# Nanobody replacements against a YdhG-like domain-containing protein from Shimia

Target sequence (possibly one domain of the protein): MPPKYPSDIETTIAGWPEAAKTCFHALRKVIFQTAASNSAVGTLEEVLKWGEPSFLTSQTRSGTTLRISWKPKTPDEIGVFVICRTDMLKQVRALYPEAFRYEGTRAAYLPLSHPIPEEAVAYLAMRAQTYHLETR

Starting nanobody (VHH): EVQLAESGGGLVEPGGSLRLSCAASGRGFTIVFSGWGRQAPGKQRELVATITNLGLAFYVDSVKGRFTISRDNAKNTVYLQMNSLKPEDTAVYYCNALYKDSDGRYHDSWGQGTQVTVSS

In silico complex, binder last:
């Protein structure tokens, strides 16, 4: 069971469309389940980074930050963003070339109209959560 | 120092099955995740399957529903059950592991490879 999210996360997403909130909750569930599948990752920290819901491996420092954002200018999509590595999404795209609309090296977008691709989201989460383990 | 030893490769007819094994041996290590890659002649190595140390598995599309990765943590062994084999599965299969050594350092290591040939 994923933990209850902090009140500042709740306030931030309250202004999103219901479809975006539904996708956020689904993404969040998979991100926590993925962390639980790997003992090297530990408990995730949920915070706002740049005003957007973010997931950090603060306890273990095993990975890099995942960030989720919905924006009015792309109202039919929700974005999952990686911060620190230019080739991470290339690796995700190699396994899941059609799961996301990839933009540059840092953004993976999903349509709000479809169920999230849970397997691909889990893989993206795993790569982010173990990022510093893989590069050392 | 961790050694990865693959076994179980061979020649099989299309539609057949093989089970690959990869045993990790050494002192004072902890596996973070394991996987299998494969390399066909003249091509780059591609990831086939990956599994976290608590059992979450991922597969490349071309093998989904046909291949199953699993692990035995007590033996530090990872398996790849390959069913419904096709000629395009012909490749050298390499075991992969990300592991933490006794000094707390992480290593991404690959085995020597085992040949799988699916001949029509």

The site comprised target T34 to A40, where a helix ran into a loop, along with L95, Y96 and a largely helical stretch from E119 to T135. The nanobody's CDR2 lay against target S37 to S39 and M126, CDR1 reached A40 and E134, and CDR3 covered L133. From the framework, L47 rested on target L95 and K64 formed a salt bridge with target E119. Numbering is sequential along each chain and follows no antibody scheme.

All structures and binding changes were computed, and none was checked by experiment. Each mutant was built from and compared with the reference, the best design up to that point.

## F58->H and Y59->R

In CDR2, F58 lay against target A122, Y123 and M126, while Y59 grazed target L95, Y96 and E119. Under F58->H and Y59->R, predicted binding was far worse, and the mutant could not be placed reliably on the target. Histidine may have been too polar for this hydrophobic patch, although its effect could not be separated from the arginine's.

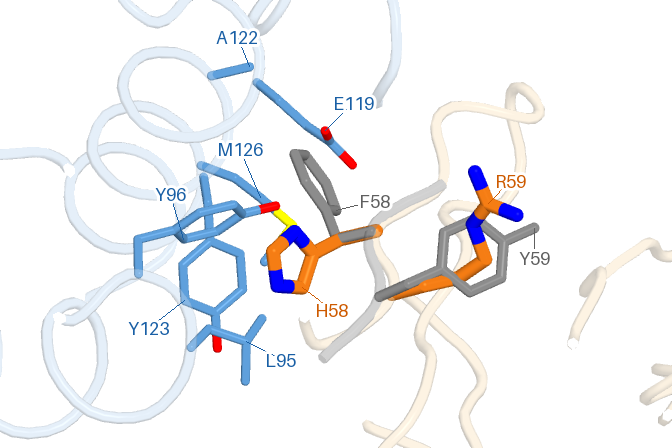
F58->H and Y59->R overlaid on the reference pose, with old side chains in gray, new ones in orange, and target residues including Y96, Y123 and M126 in blue. Throughout, dashed lines are the polar contacts of just the one model drawn; a bond that most other predictions lack is treated as absent in the text.

## L54->Y

L54 in CDR2 touched target S37 and N38, and its backbone hydrogen-bonded to that of S37. In the prediction, L54->Y seemed to hurt binding severely, leaving no dependable complex. Tyrosine can make the same backbone bond, so the likelier problem was fitting its large ring against the target loop.

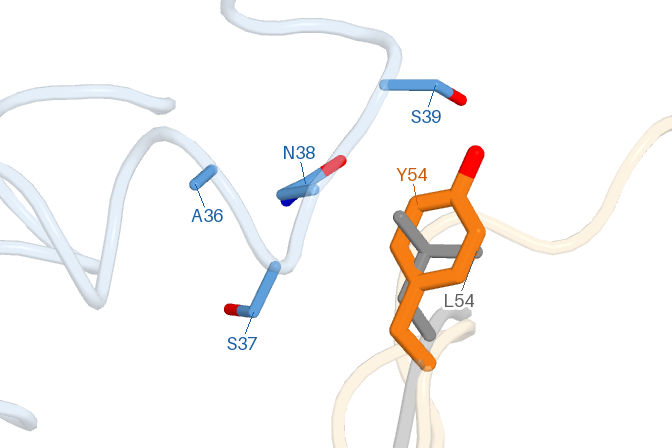
L54->Y beside target A36, S37, N38 and S39.

## F58->G and Y59->I

F58 covered target A122, Y123 and M126, with Y59 at the margin of the interface. Together, F58->G and Y59->I rendered the nanobody a far weaker predicted binder, with no trustworthy pose. Glycine removed the side chain and loosened the backbone, a plausible cause, though the isoleucine may have contributed.

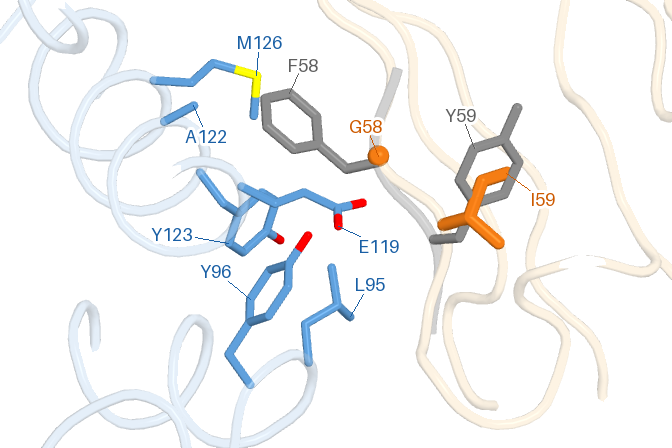
F58->G and Y59->I overlaid on the reference pose, near target Y96, A122, Y123 and M126.

## V32->T

V32 in CDR1 sat against target A40. The calculation suggested that V32->T might render the binder much less potent than the reference, and it gave no clear binding mode. Threonine resembles valine in shape but trades a methyl for a hydroxyl, so this contact probably needed to stay nonpolar.

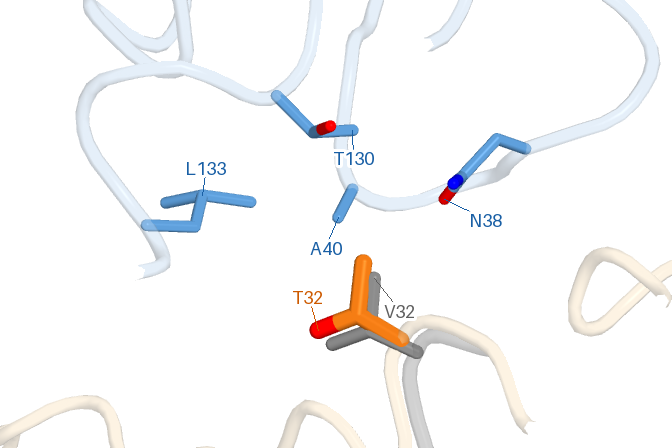
V32->T with target N38, A40, T130 and L133.

## T52->I and L54->F

T52 in CDR2 hydrogen-bonded to the backbone and side chain of target S37 and touched target M126, while L54 leaned on target S37 and N38. With T52->I and L54->F in place, predicted binding fell sharply, and the pose became uncertain. Losing the hydroxyl at 52, adding a ring at 54, or both could have been responsible.

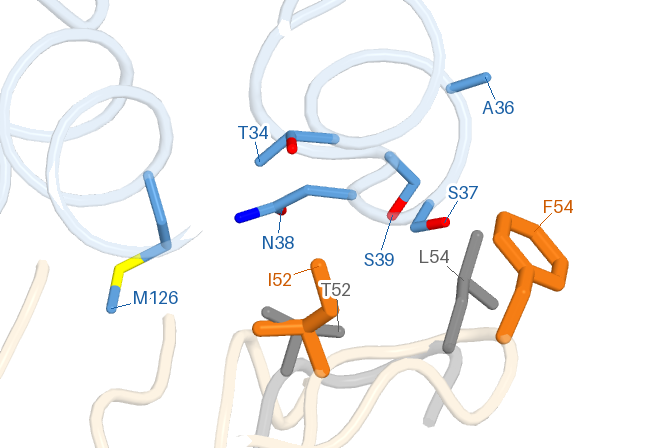
T52->I and L54->F near target S37, N38, S39 and M126.

## T30->S

T30 in CDR1 had no persistent contact with the target. Under T30->S, predicted binding was better, and this mutant became the reference. S30 made no lasting contact either, but binder N53 now rested against target N38. Removing a methyl may have let the loops settle differently, though the contacts did not establish a cause.

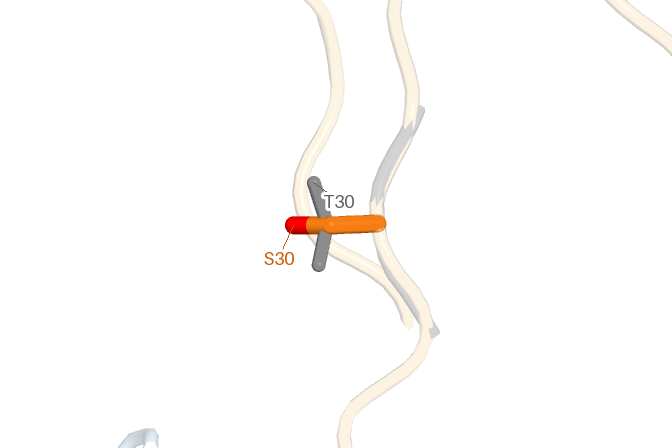
T30->S, with no target residue near enough to be drawn.

## V32->T alongside S30

In the new reference, V32 touched target A40 and L133, and its backbone hydrogen-bonded to target N38. V32->T again seemed to hurt modelled binding badly. T32 only brushed those residues, and binder T52 and N53 no longer nestled against target N38. The same result on two backgrounds strengthened the case for a nonpolar side chain here.

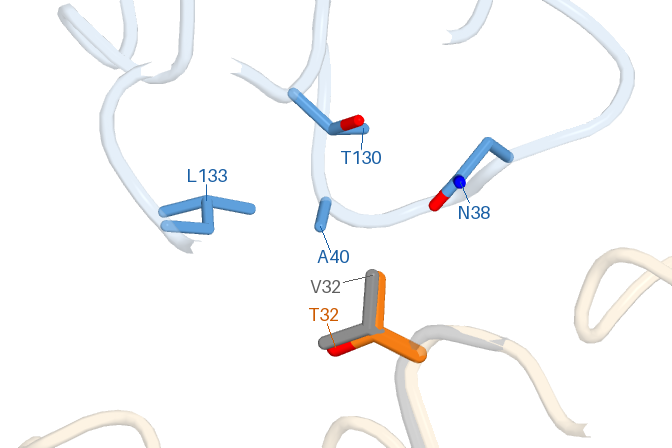
V32->T among target N38, A40, T130 and L133.

## F33->N and F58->V

F33 in CDR1 touched target M126, as did F58, which also covered target A122 and Y123. F33->N with F58->V was predicted to render the binder less potent, and the pair was dropped.

N33 hydrogen-bonded to target N38, and V58 kept target Y123 and M126 but lost A122. Binder T50, T52 and Y59 gained contacts with target M126, S37 and Y96, respectively, while binder V32, N53 and L54 each lost an interaction with target N38. The smaller side chains probably covered the helix less well, but neither was tested alone.

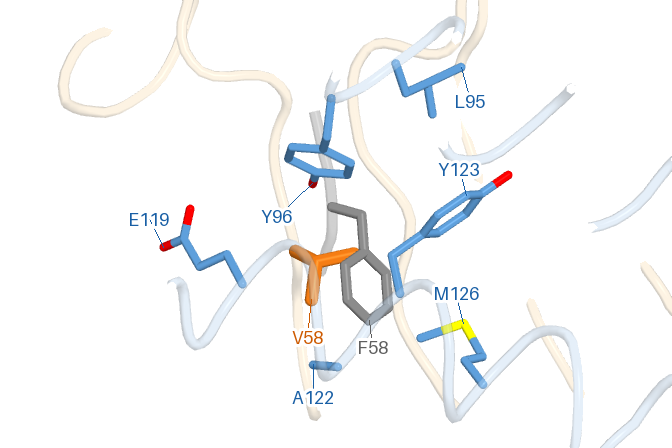
F58->V facing target A122, Y123 and M126.

## T52->I and L54->D

T52 hydrogen-bonded to target S37 and touched N38, and L54 lay along target S37 to S39. By prediction, T52->I with L54->D appeared to leave the binder far less potent than the reference. No reliable complex emerged. Isoleucine could not replace threonine's hydrogen bonds, and partly burying an aspartate may have added a penalty.

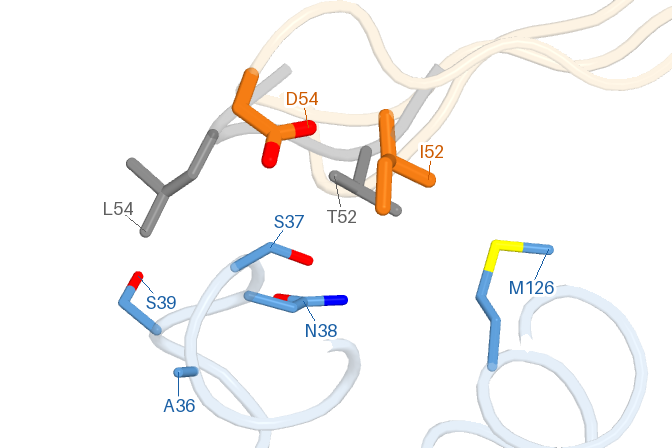
T52->I and L54->D beside target S37, N38, S39 and M126.

## Y106->R and H107->Y

In CDR3, Y106 rested on target L133, whereas H107 had no consistent partner on the target. With Y106->R and H107->Y in place, computed binding dropped steeply, and the nanobody's position was unresolved. A charged, flexible arginine was probably a poor substitute for a ring against leucine, though an effect of Y107 on the loop remained possible.

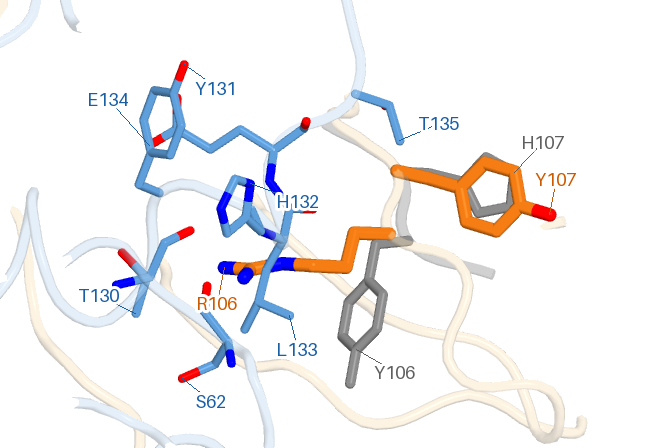
Y106->R and H107->Y overlaid on the reference pose, near target H132, L133 and E134.

## L54->N and L56->I

L54 ran along target S37 to S39, and its CDR2 neighbour L56 touched target T34 and S37. Under L54->N and L56->I, predicted binding was much worse, with no pose firm enough to interpret. Asparagine is close to leucine in size but polar, and isoleucine branches nearer the backbone. Either difference might have spoiled the fit around target S37.

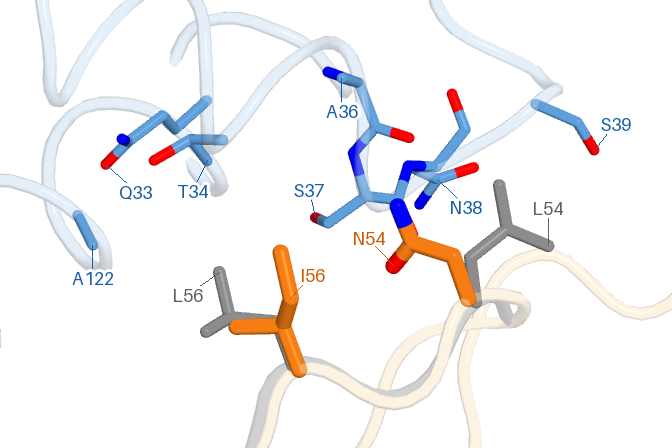
L54->N and L56->I overlaid on the reference pose, with target T34, S37, N38 and S39.

## F33->Y and N53->D

F33 touched target M126, while N53 in CDR2 hydrogen-bonded to target N38 and S39. F33->Y with N53->D seemed to help predicted binding, and both joined S30 in the reference.

Y33 kept target M126 and reached target E134, forming a hydrogen bond. D53 still bonded to the backbone and side chain of target S39, but it and binder L54 lost contact with target N38. Tyrosine plausibly helped by adding a donor for the glutamate while keeping the ring, although the gain could be assigned only to the pair.

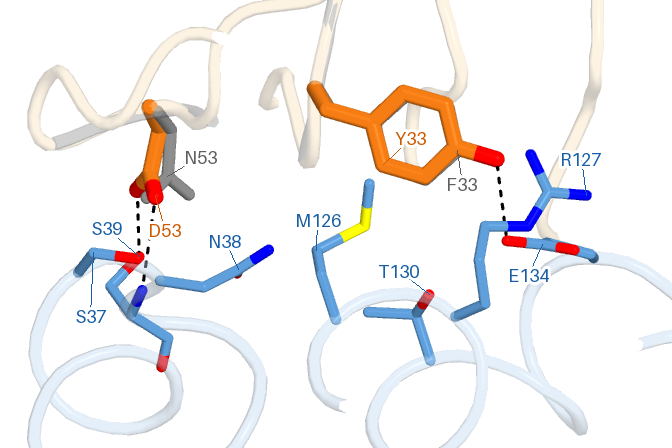
F33->Y and N53->D with target N38, S39, M126 and E134.

## T50->I

T50 in CDR2 only skimmed target M126. T50->I rendered the binder more potent in the prediction and was carried forward. I50 fitted against target Y123 and M126, probably because a larger, nonpolar side chain filled the space over this helix better. Binder T52 lost its hydrogen bond to the side chain of target S37, suggesting that this bond was dispensable.

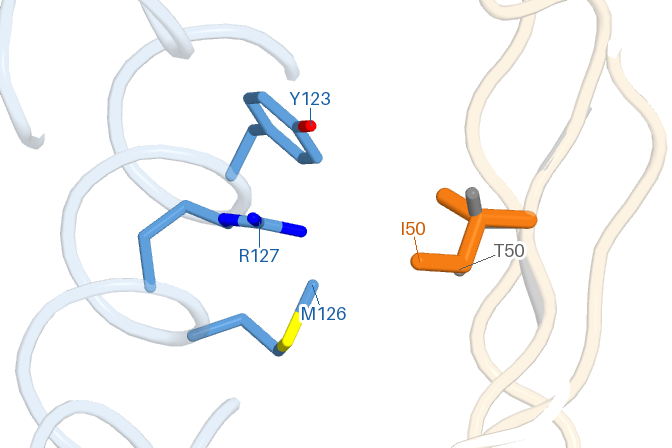
T50->I opposite target Y123, M126 and R127.

## L54->N and L56->Y

L54 held target S37 through both packing and a backbone hydrogen bond, and L56 touched target T34 and S37. Modelling indicated that L54->N with L56->Y might make the binder far less potent than the reference. The mutant had no convincing placement, so polarity at 54 and bulk at 56 both remained possible causes.

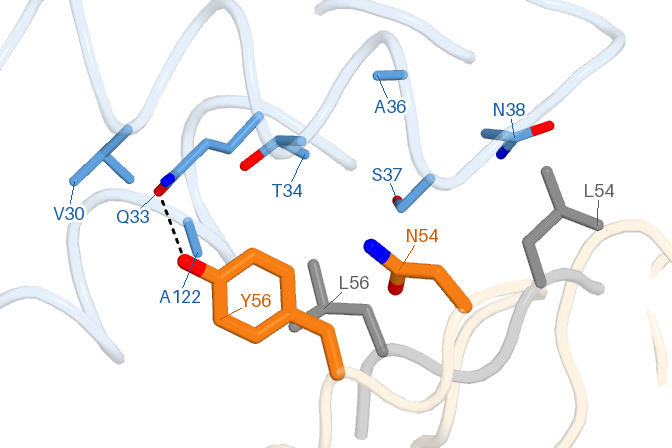
L54->N and L56->Y near target Q33, T34, S37 and N38.

## L54->S and Y106->R

L54 sat against target S37, and Y106 against target L133. With L54->S and Y106->R in place, expected binding fell a long way, and the bound arrangement was poorly defined. The pair presumably weakened nonpolar contact in separate parts of the site, with each replacement's share unknown.

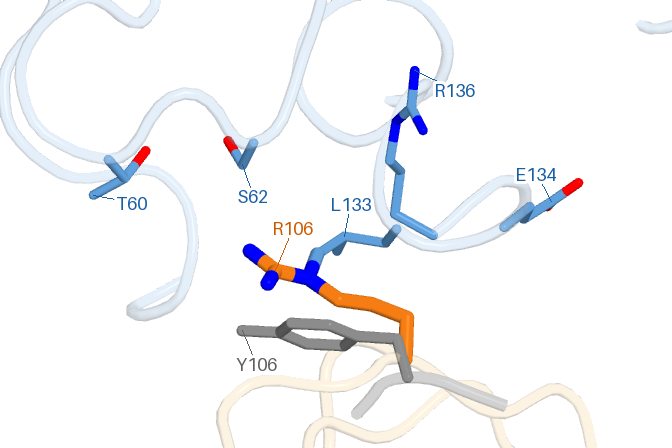
Y106->R near target S62, L133 and E134.

## L56->M

L56 lay against target T34 and S37. Under L56->M, predicted binding was essentially unaffected, and the reference kept its leucine. M56 touched the same residues, and binder T52 regained its hydrogen bond to the side chain of target S37. Methionine, flexible and similarly hydrophobic, apparently did the same job.

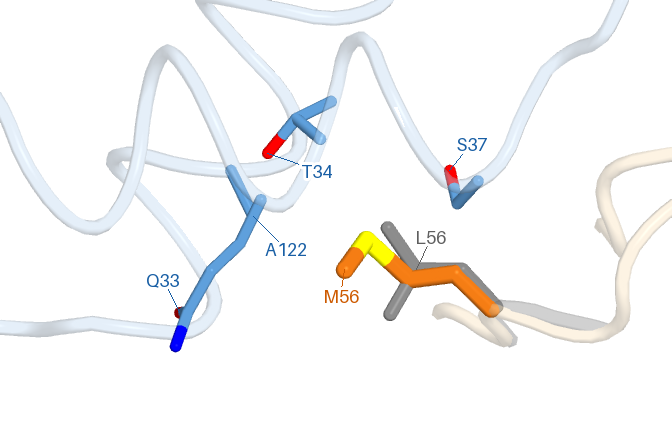
L56->M with target Q33, T34, S37 and A122.

## The final design and what the predictions favored

The best design carried T30->S, F33->Y, T50->I and N53->D. It was predicted to bind far better than the starting nanobody, with a confidently modelled interface.

Final sequence: EVQLAESGGGLVEPGGSLRLSCAASGRGFSIVYSGWGRQAPGKQRELVAIITDLGLAFYVDSVKGRFTISRDNAKNTVYLQMNSLKPEDTAVYYCNALYKDSDGRYHDSWGQGTQVTVSS

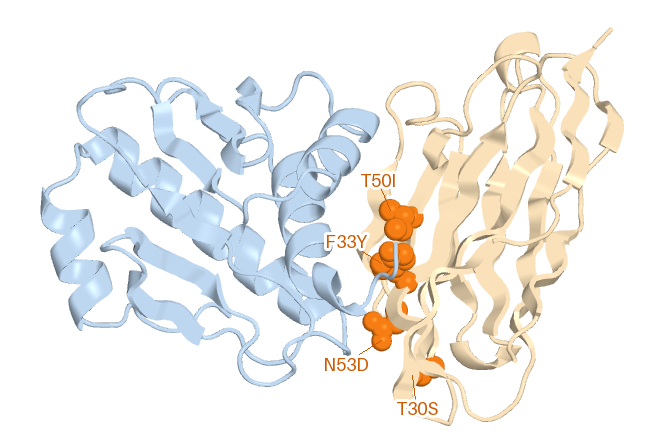
The whole final complex, with the target in pale blue, the binder in pale orange, and side chains that differ from the start as orange spheres.

The predictions favored hydrophobic cover over target Y123 and M126. The binder supplied it with isoleucine at 50, phenylalanine at 58 and a tyrosine at 33 that also hydrogen-bonded to target E134. Around target S37 and S39, the favored design used hydrogen bonds from binder T52, D53 and the L54 backbone, with leucine at 54 and either leucine or methionine at 56. Binder V32, L47, L98 and Y106 provided further packing, and K64 paired with target E119. Serine was preferred to threonine at binder position 30, outside the contact surface.

The clearest things to avoid in the binder were a polar threonine at 32 and a bulky tyrosine at 54, each predicted to be very costly alone. Every other mutant that replaced L54 also fared far worse. The predictions likewise disfavored mutants that gave up T52 or the rings at 58 and 106, although that evidence came only from paired replacements.